Client: The target is the Arc-like DNA binding domain-containing protein, from Bacteria.
Target sequence: MAVIRKEQKEQMKNVLLRVSIPASLMSELKRTQKLCKENKLYFDIKPDVIAAIEKAIEEALEIVIAEKKSRNK
Starting binder, the first baseline: YPLDPLRRNLLETIATIVAIAIIYRNLPPEEREELKPVFEAIMQRVAKRAGLSVTFDEDGEPEPPEPNTIVFAISDDDLEITLSDDDE

Co-folded model of the target and the binder:
């Protein structure tokens, strides 16, 4: 009976974030991706991003709690 | 593969913004509605500190992005990352 299918699933919407970054960073990411492909090396930023997010979740929670507290009256 | 300090700071900032969005998405529906402006303000403030800007949408279609934009699509068990030029 412990199904993780929460009632909020019908309310869970996809979230889209668009983060603007410096043009030099975008160019470097694309160049690195291309160089890896040319050298038959695997380049995927997703694992590094996921690891950073997992580390950042505790900090993100602290920020959210502090901001919620500061907005109370 | 190590990054220089400036790029590491940018990536950490982006990761924090995405983590905040993930926390928001996993809130119960009543809390999400109440806290949406709080989460938007937090993400914008964190982004601004690093010289970045962020746009936050729910149920938005992936519109053609502006140049130099990373799009993070957060769903139940997936995080999709798209660079603004859809070269791949």
């Amino acid at each position: 009976m412990a199904v993780i299918r929460k009632e909020q699933k019908e309310q869970m919407k996809n979230v889209l974030l668009r983060v603007s970054i410096p043009a030099s960073l975008m160019s470097e990411l694309k160049r690195t991706q291309k160089l890896c492909k040319e050298n038959k090396l695997y380049f995927d930023i997703k694992p590094d991003v996921i690891a950073a997010i997992e580390k950042a979740i505790e900090e993100a929670l602290e920020i959210v709690i502090a901001e919620k507290k500061s907005r109370n009256k | 593969y190590p990054l220089d300090p400036l790029r590491r700071n940018l990536l950490e900032t982006i990761a924090t913004i995405v983590a905040i969005a993930i926390i928001y998405r996993n809130l119960p529906p009543e809390e999400r509605e109440e806290l949406k402006p709080v989460f938007e303000a937090i993400m914008q403030r964190v982004a601004k500190r690093a010289g970045l800007s962020v746009t936050f949408d729910e149920d938005g279609e992936p519109e053609p992005p502006e140049p130099n934009t990373i799009v993070f699509a957060i769903s139940d068990d997936d995080l999709e990352i798209t660079l603004s030029d859809d070269d791949e």

Consultant: Every structure and binding effect discussed here is a computed estimate, and only experiments could confirm it.

Client: Does E58D/F72I/L79Y/L83I compromise binding relative to the baseline?

Consultant: Yes, it is predicted to compromise it, so the baseline stays. In the baseline, binder Phe72 pairs through its backbone with target Leu17 and packs on Leu17 and Val19. Leu83 covers Met26 and Lys30, the backbone of Leu79 hydrogen-bonds to Lys46, and Glu58 lies near Lys13 and Asn14. The mutant has no reliable modelled placement, so its new contacts can't be read. Losing the aromatic ring at 72 may hurt, but the four mutations aren't separated.

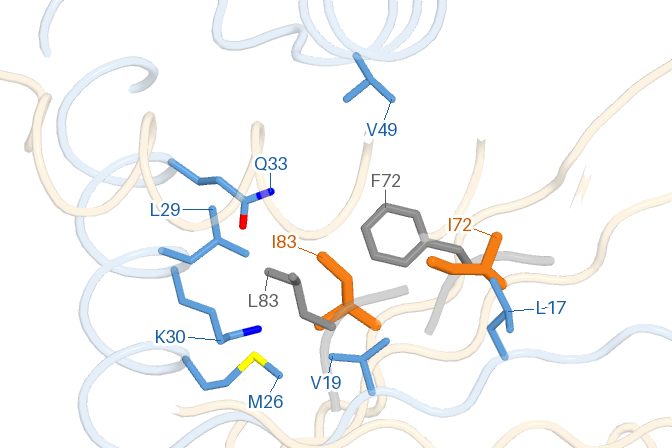
F72I and L83I near target Leu17, Val19, Met26, Leu29, Lys30, Gln33 and Val49, with old side chains gray, new ones orange and target residues blue. These views use one predicted model apiece and draw its polar contacts as dashes; the text counts only contacts that most of the models share.

Client: Could I20L/N26D/L27T/F39M weaken the interaction with the target?

Consultant: Unlikely; it's predicted to stay similar, and the baseline is kept. On the first helix, Leu20 still packs on target Ala60, as Ile20 does. On the second, Met39 still covers Val64 in place of Phe39. Positions 26 and 27 have little or no contact either way. Binder Arg25 and Arg32 lose hydrogen bonds to the target backbone at Lys13 and Gln11, yet the prediction hardly moves. Probably one greasy side chain can stand in for another at 20 and 39.

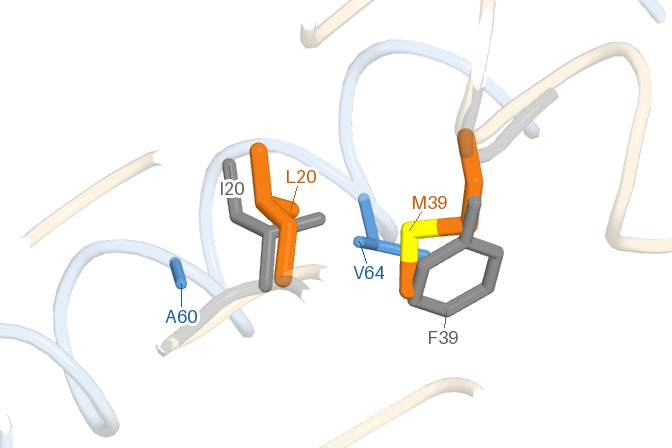
I20L and F39M beside target Ala60 and Val64.

Client: Does D59S/L83V compromise recognition of the target?

Consultant: No, recognition is predicted to be unaffected, and neither mutation is carried forward. Asp59, in a loop, packs on target Lys13 and pairs through its backbone with Asn14; Ser59 has no steady contact. On the third strand, the shorter Val83 keeps Met26 but gives up Lys30. These losses seem affordable, perhaps because Val83 is still hydrophobic against Met26.

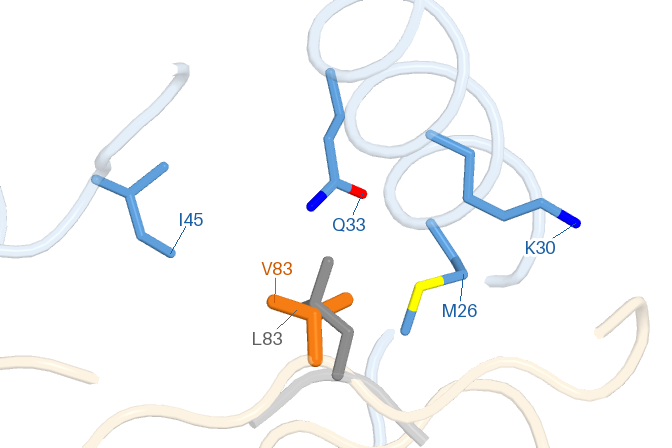
L83V near target Met26, Lys30, Gln33 and Ile45.

Client: Does T16M/V18I/L52M/S84G compromise binding relative to the baseline?

Consultant: No, it's a predicted improvement, and all four mutations enter the baseline. On the first helix, Met16 packs on target Ala56, Glu59 and Ala60, which Thr16 only grazes, while Ile18 keeps Val18's contact with Ile53. In a loop, Met52 settles on Val19, Ser20 and Ile21, where Leu52 has only light contact. Gly84 gains a backbone hydrogen bond to Lys30. The longer hydrophobic side chains likely bury more surface, though no single mutation can claim the gain.

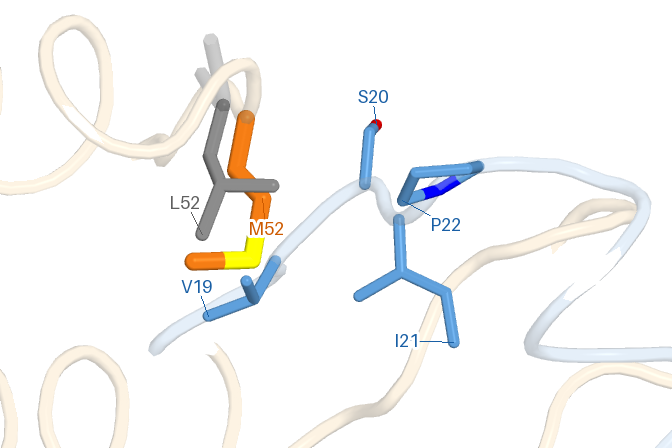
L52M near target Val19, Ser20, Ile21 and Pro22.

Client: Could Y1S weaken the interaction with the target?

Consultant: Unlikely; it's predicted to strengthen it, and Ser1 joins the baseline. This is a single mutation, so the predicted gain belongs to it, but the contacts don't explain why. Neither Tyr1 nor Ser1 steadily touches the target, and the only listed change is a loss: binder Ile42 no longer packs on target Ile63.

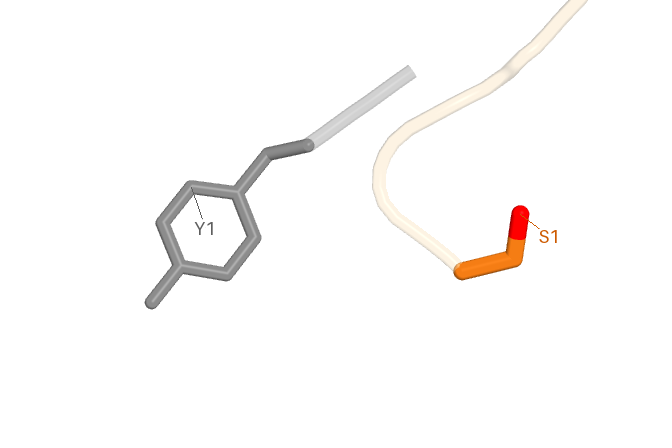
Y1S, with the old binder laid onto the new pose and no target residue close enough to be drawn.

Client: Does A19L/A21W/R25D/I70W compromise recognition of the target?

Consultant: Yes, recognition is predicted to be severely compromised, and the baseline stands. There, Ala19 packs on target Ala56 and Ile57, and Ala21 on Leu17. Arg25 packs on Val15 and hydrogen-bonds to the backbone of Lys13, while Ile70 pairs with Val19 and packs on Ile21. The mutant has no trustworthy modelled placement. Three of the mutations add bulk at buried contacts, which may be too much to fit, but the set can't apportion blame.

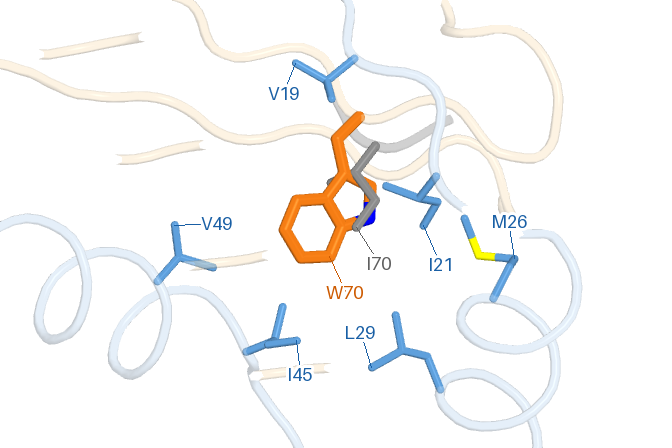
I70W near target Val19, Ile21, Met26, Leu29, Ile45 and Val49.

Client: Does V71L/S75N compromise binding relative to the baseline?

Consultant: No, it's predicted to match it, so the baseline is unchanged. Both positions are on the second strand. Leu71 keeps Val71's packing on target Leu16 and extends to Arg18, and Asn75 hydrogen-bonds to Asn14, which Ser75 merely brushes. Elsewhere Asp85 gains a salt bridge with Lys30. These extra contacts bring no clear predicted benefit, and their appearance alone doesn't say why.

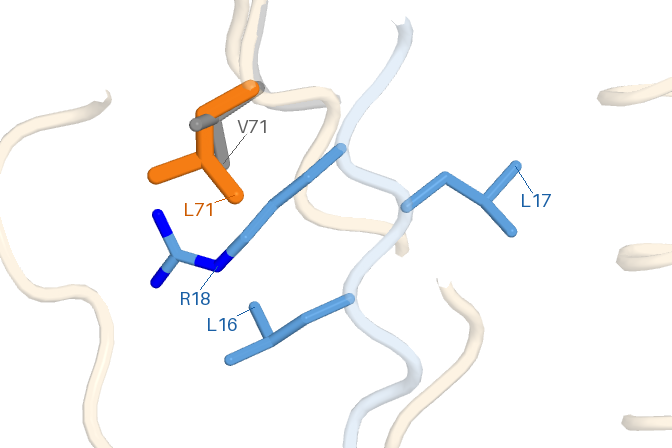
V71L near target Leu16, Leu17 and Arg18.

Client: Could L6V/D78N weaken the interaction with the target?

Consultant: Unlikely; it's expected to stay similar, and neither mutation is kept. Residue 6, in a loop, has no steady contact as Leu or Val. On the third strand, Asp78 forms a salt bridge with target Lys46, and Asn78 replaces it with a hydrogen bond. Asn is neutral but still polar, which may be enough to satisfy the lysine here.

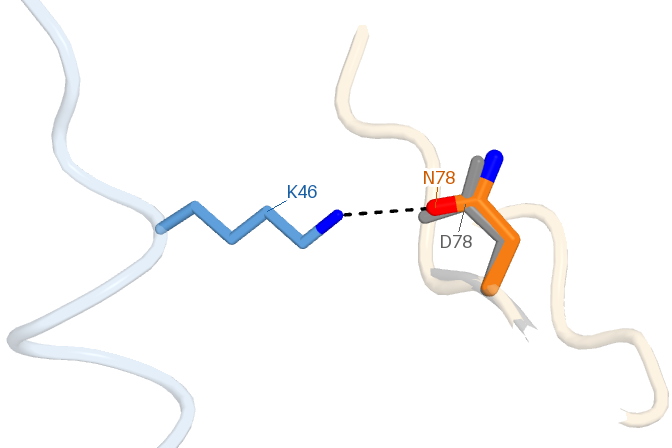
D78N beside target Lys46.

Client: Does R7P/A15G compromise recognition of the target?

Consultant: No, recognition is predicted to improve, and both mutations are carried forward. Arg7 gives up a salt bridge with target Glu28, while Pro7 packs on Leu25 instead. Nearby, binder Pro5 now reaches Phe43, Leu6 reaches Leu29 and Leu11 reaches Asp48. On the first helix, Gly15 only lightly touches Ala52, Ile53 and Ala56, where Ala15 packs on the first two. The new hydrophobic contacts plausibly outweigh the lost charge pair, but the two mutations aren't separated.

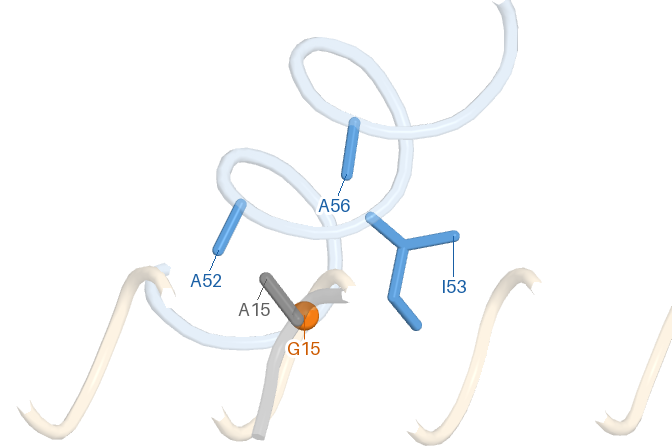
A15G near target Ala52, Ile53 and Ala56.

Client: Does E31S/E34D compromise binding relative to the baseline?

Consultant: No, it's predicted to match it, and the baseline remains as it is. Glu31, in a loop, has a salt bridge with target Lys68 that Ser31 can't make. On the second helix, Asp34 comes lightly near Arg71, which Glu34 doesn't steadily contact. The salt bridge between binder Asp85 and target Lys30 also disappears. Losing these charge pairs costs little in the prediction, perhaps because they sit where water can compensate.

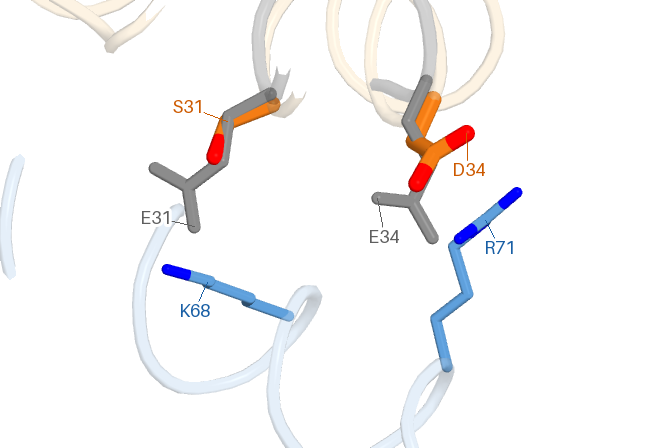
E34D and E31S near target Lys68 and Arg71.

Client: Could R25E/D85A weaken the interaction with the target?

Consultant: Unlikely; it should stay similar by prediction, and neither mutation is adopted. Arg25, at the end of the first helix, packs on target Met12 and Val15 and hydrogen-bonds to the backbone of Lys13. Glu25 swaps all that for packing on Lys13, whose positive charge it may suit. Ala85 loses the salt bridge with Lys30 and only grazes Met26. Met16 also gains contact with Ile63, so the changes may roughly cancel.

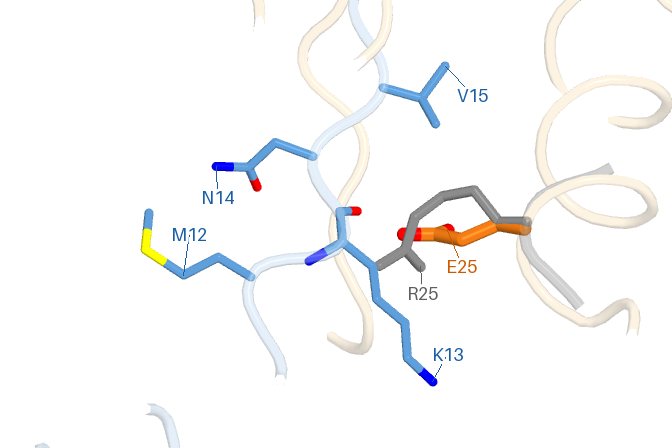
R25E near target Met12, Lys13, Asn14 and Val15.

Client: Does L79R compromise recognition of the target?

Consultant: Yes, recognition is predicted to be badly compromised, and Leu79 stays. The mutation acts alone, so the loss is its own. Yet the backbone hydrogen bond from residue 79 to target Lys46 survives, and the only listed loss is binder Ile74's packing on Val15. The contacts therefore don't account for so large a drop. One possible reason is that Arg brings a positive charge close to a lysine.

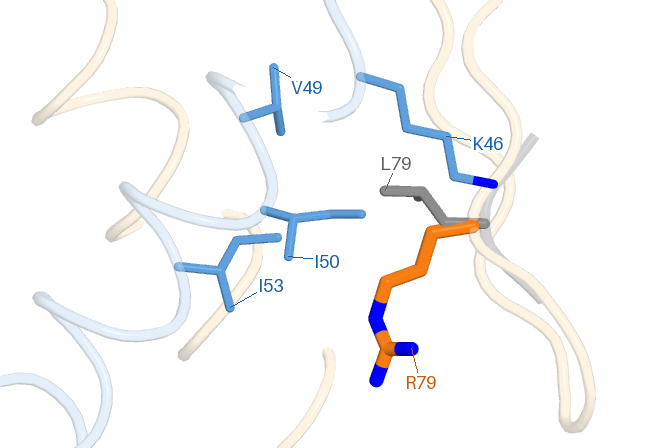
L79R near target Lys46, Val49, Ile50 and Ile53.

Client: Does I23W compromise binding relative to the baseline?

Consultant: No, it's predicted to match it, and Ile23 is retained. On the first helix, Ile23 packs on target Ile57, Ala60, Leu61 and Val64; Trp23 keeps only Val64. Binder Ala19, Phe39 and Val54 each lose a contact too, while Met16 gains Ile63, Asn68 gains Met26 and Glu58 gains a salt bridge with Lys13. The gains may offset the losses, leaving a large aromatic tolerated here but not favored.

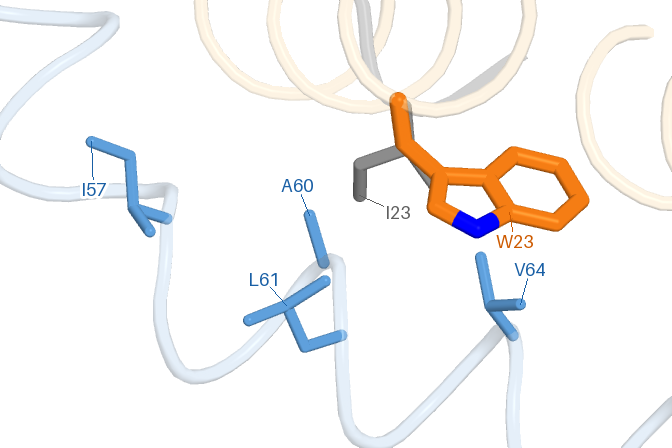
I23W near target Ile57, Ala60, Leu61 and Val64.

Client: Could E61T/E63A weaken the interaction with the target?

Consultant: Unlikely; the prediction is that it stays similar, and the baseline holds. Both residues sit in a loop at the margin. Glu61 lightly touches target Leu16 and Arg18, and Thr61 keeps only the Leu16 part. Glu63 has no steady contact, while Ala63 brushes Arg18. With so little contact before or after, a small effect is unsurprising.

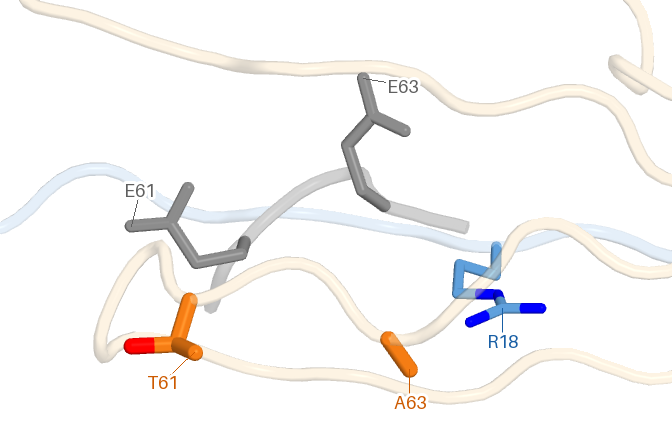
E61T and E63A near target Arg18.

Client: Does I17A/D57R/E61Y/F72A compromise recognition of the target?

Consultant: Yes, recognition is predicted to be compromised, and none of the four is kept. Ala17 barely reaches target Leu17, which Ile17 packs on. Arg57 keeps the backbone pairing with Leu16 but loses Asp57's salt bridge with Arg18. Tyr61 loses its light contacts. Ala72 keeps its pairing with Leu17 but none of Phe72's packing on Leu17, Val19 and Val49. Lost hydrophobic surface and a positive charge facing Arg18 are both plausible causes, and the mutant can't separate them.

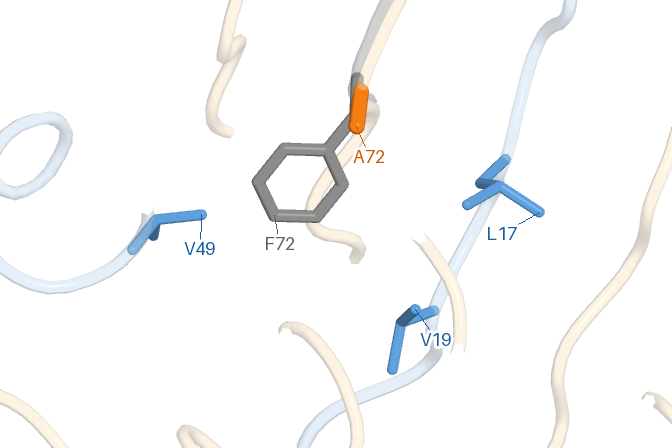
F72A near target Leu17, Val19 and Val49.

Client: Does E66P/D86P compromise binding relative to the baseline?

Consultant: No, it's a predicted improvement, and both prolines join the baseline. Near the end of the chain, Pro86 packs on target Met26, Ser27 and Lys30, where Asp86 only grazes Lys30. Pro66, in a loop, gains just a light touch on Arg18. Binder Leu10 now packs on Leu25 and Leu83 on Lys30, while Gly84 loses its backbone hydrogen bond to Lys30. The added nonpolar contact around Met26 may help, though the two prolines aren't tested apart.

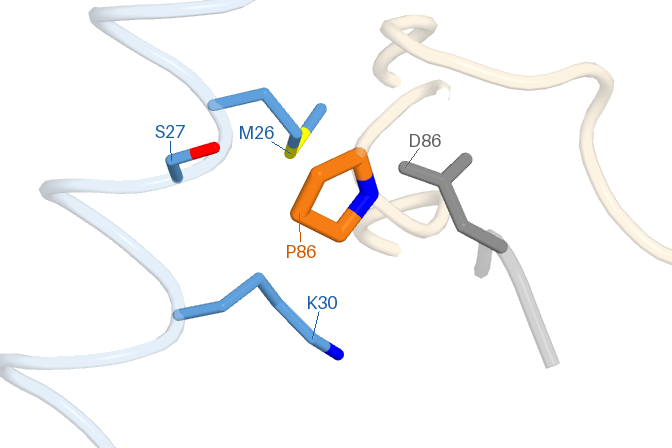
D86P near target Met26, Ser27 and Lys30, with the old binder laid onto the new pose.

Client: Could A19L weaken the interaction with the target?

Consultant: Yes, it likely weakens it by prediction, so Ala19 stays. This single mutation carries the loss itself. Leu19 still packs on target Ala56 and Ile57, but its neighbors suffer: Leu11 loses Ala52, and Met16 loses Ala56 and Glu59. Met52 gains Val19 and Ile21 without making up for it. The larger side chain probably crowds the first helix where Ala fits.

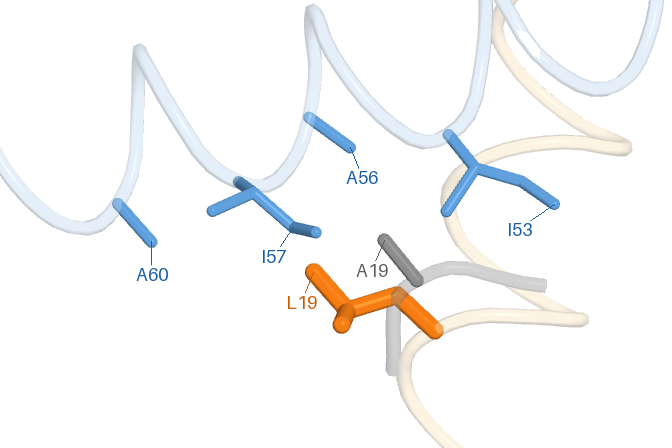
A19L near target Ile53, Ala56, Ile57 and Ala60.

Client: Does S53T/I74V compromise recognition of the target?

Consultant: No, recognition is predicted to be unaffected, and the baseline is unchanged. Thr53 keeps both of Ser53's hydrogen bonds with target Ser20, one of them between backbones. Val74 keeps its backbone pairing with Val15 but loses Ile74's packing on Val15 and Leu17. Binder Tyr24 and Met43 pick up Met12 and Leu17, which may compensate for the smaller side chain.

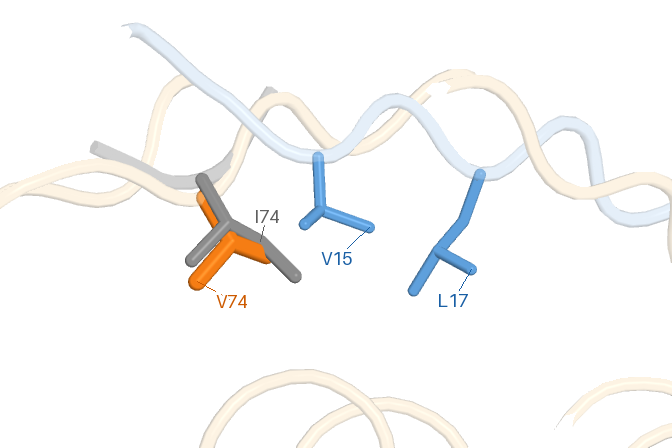
I74V near target Val15 and Leu17.

Client: Does D4S/L10H/L27D/T55D compromise binding relative to the baseline?

Consultant: No, it's predicted to improve on it, and all four mutations are carried forward. Ser4 gains a hydrogen bond to target Asp48, and His10 keeps Leu10's packing on Leu25. Asp27 forms a salt bridge with Lys68, where Leu27 has no steady contact. Asp55 keeps Thr55's backbone pairing with Arg18 and adds a salt bridge to it. Phe72 loses Leu17 packing. Acids facing basic residues are a likely contributor, but the mutations arrive together.

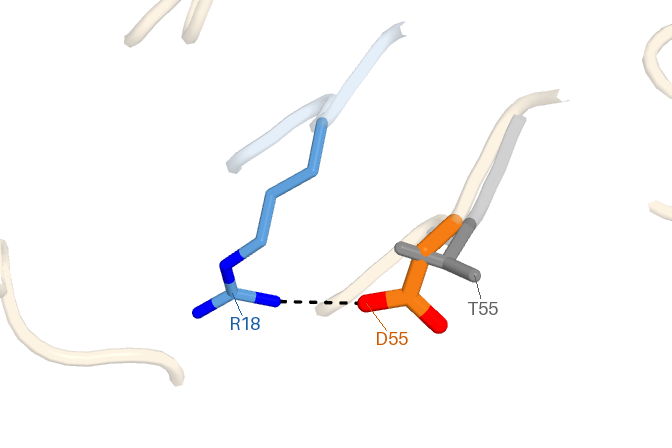
T55D beside target Arg18.

Client: Which design is best overall?

Consultant: This last mutant is, and it is predicted to be far better than the starting binder.
Final sequence: SPLSPLPRNHLETIGMIIAIAIIYRNDPPEEREELKPVFEAIMQRVAKRAGMSVDFDEDGEPEPPPPNTIVFAISDDDLEITLGDPDE

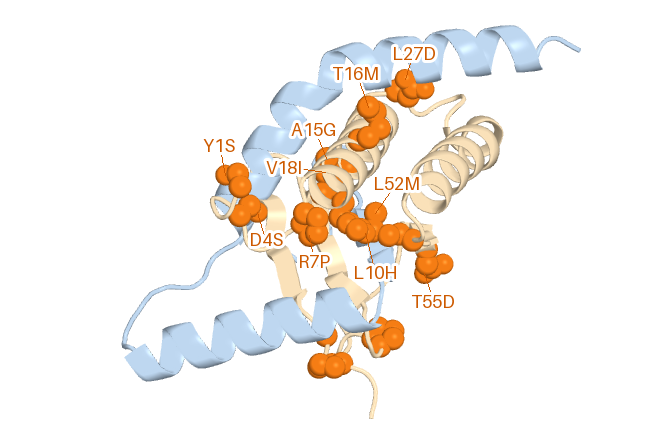
The whole final complex, with the target pale blue, the binder pale orange and side chains that differ from the start as orange spheres.

Client: So what does this target want from a binder?

Consultant: The predictions favor a hydrophobic first helix against target residues Ala52 to Val64, with Met16, Ile18 and Ile23 in contact. Position 19 wants a small Ala; Leu alone is predicted to weaken binding there. Position 23 tolerates Trp.

The binder's strands pair with target residues Val15 to Ile21. Keep Phe72: Ile and Ala both appear only in losing mutants, though always with other mutations. Asp55 and Asp57 suit Arg18, and Arg at 57 is best avoided, with the same doubt. Leu79 should not become Arg, the clearest single warning.

Around the edge, nonpolar Pro7 and Pro86 suit Leu25 and Met26, and acids suit the many lysines. Single charge pairs look expendable, though: changes at 31, 78 and 85 leave the prediction about level, each tested alongside another mutation.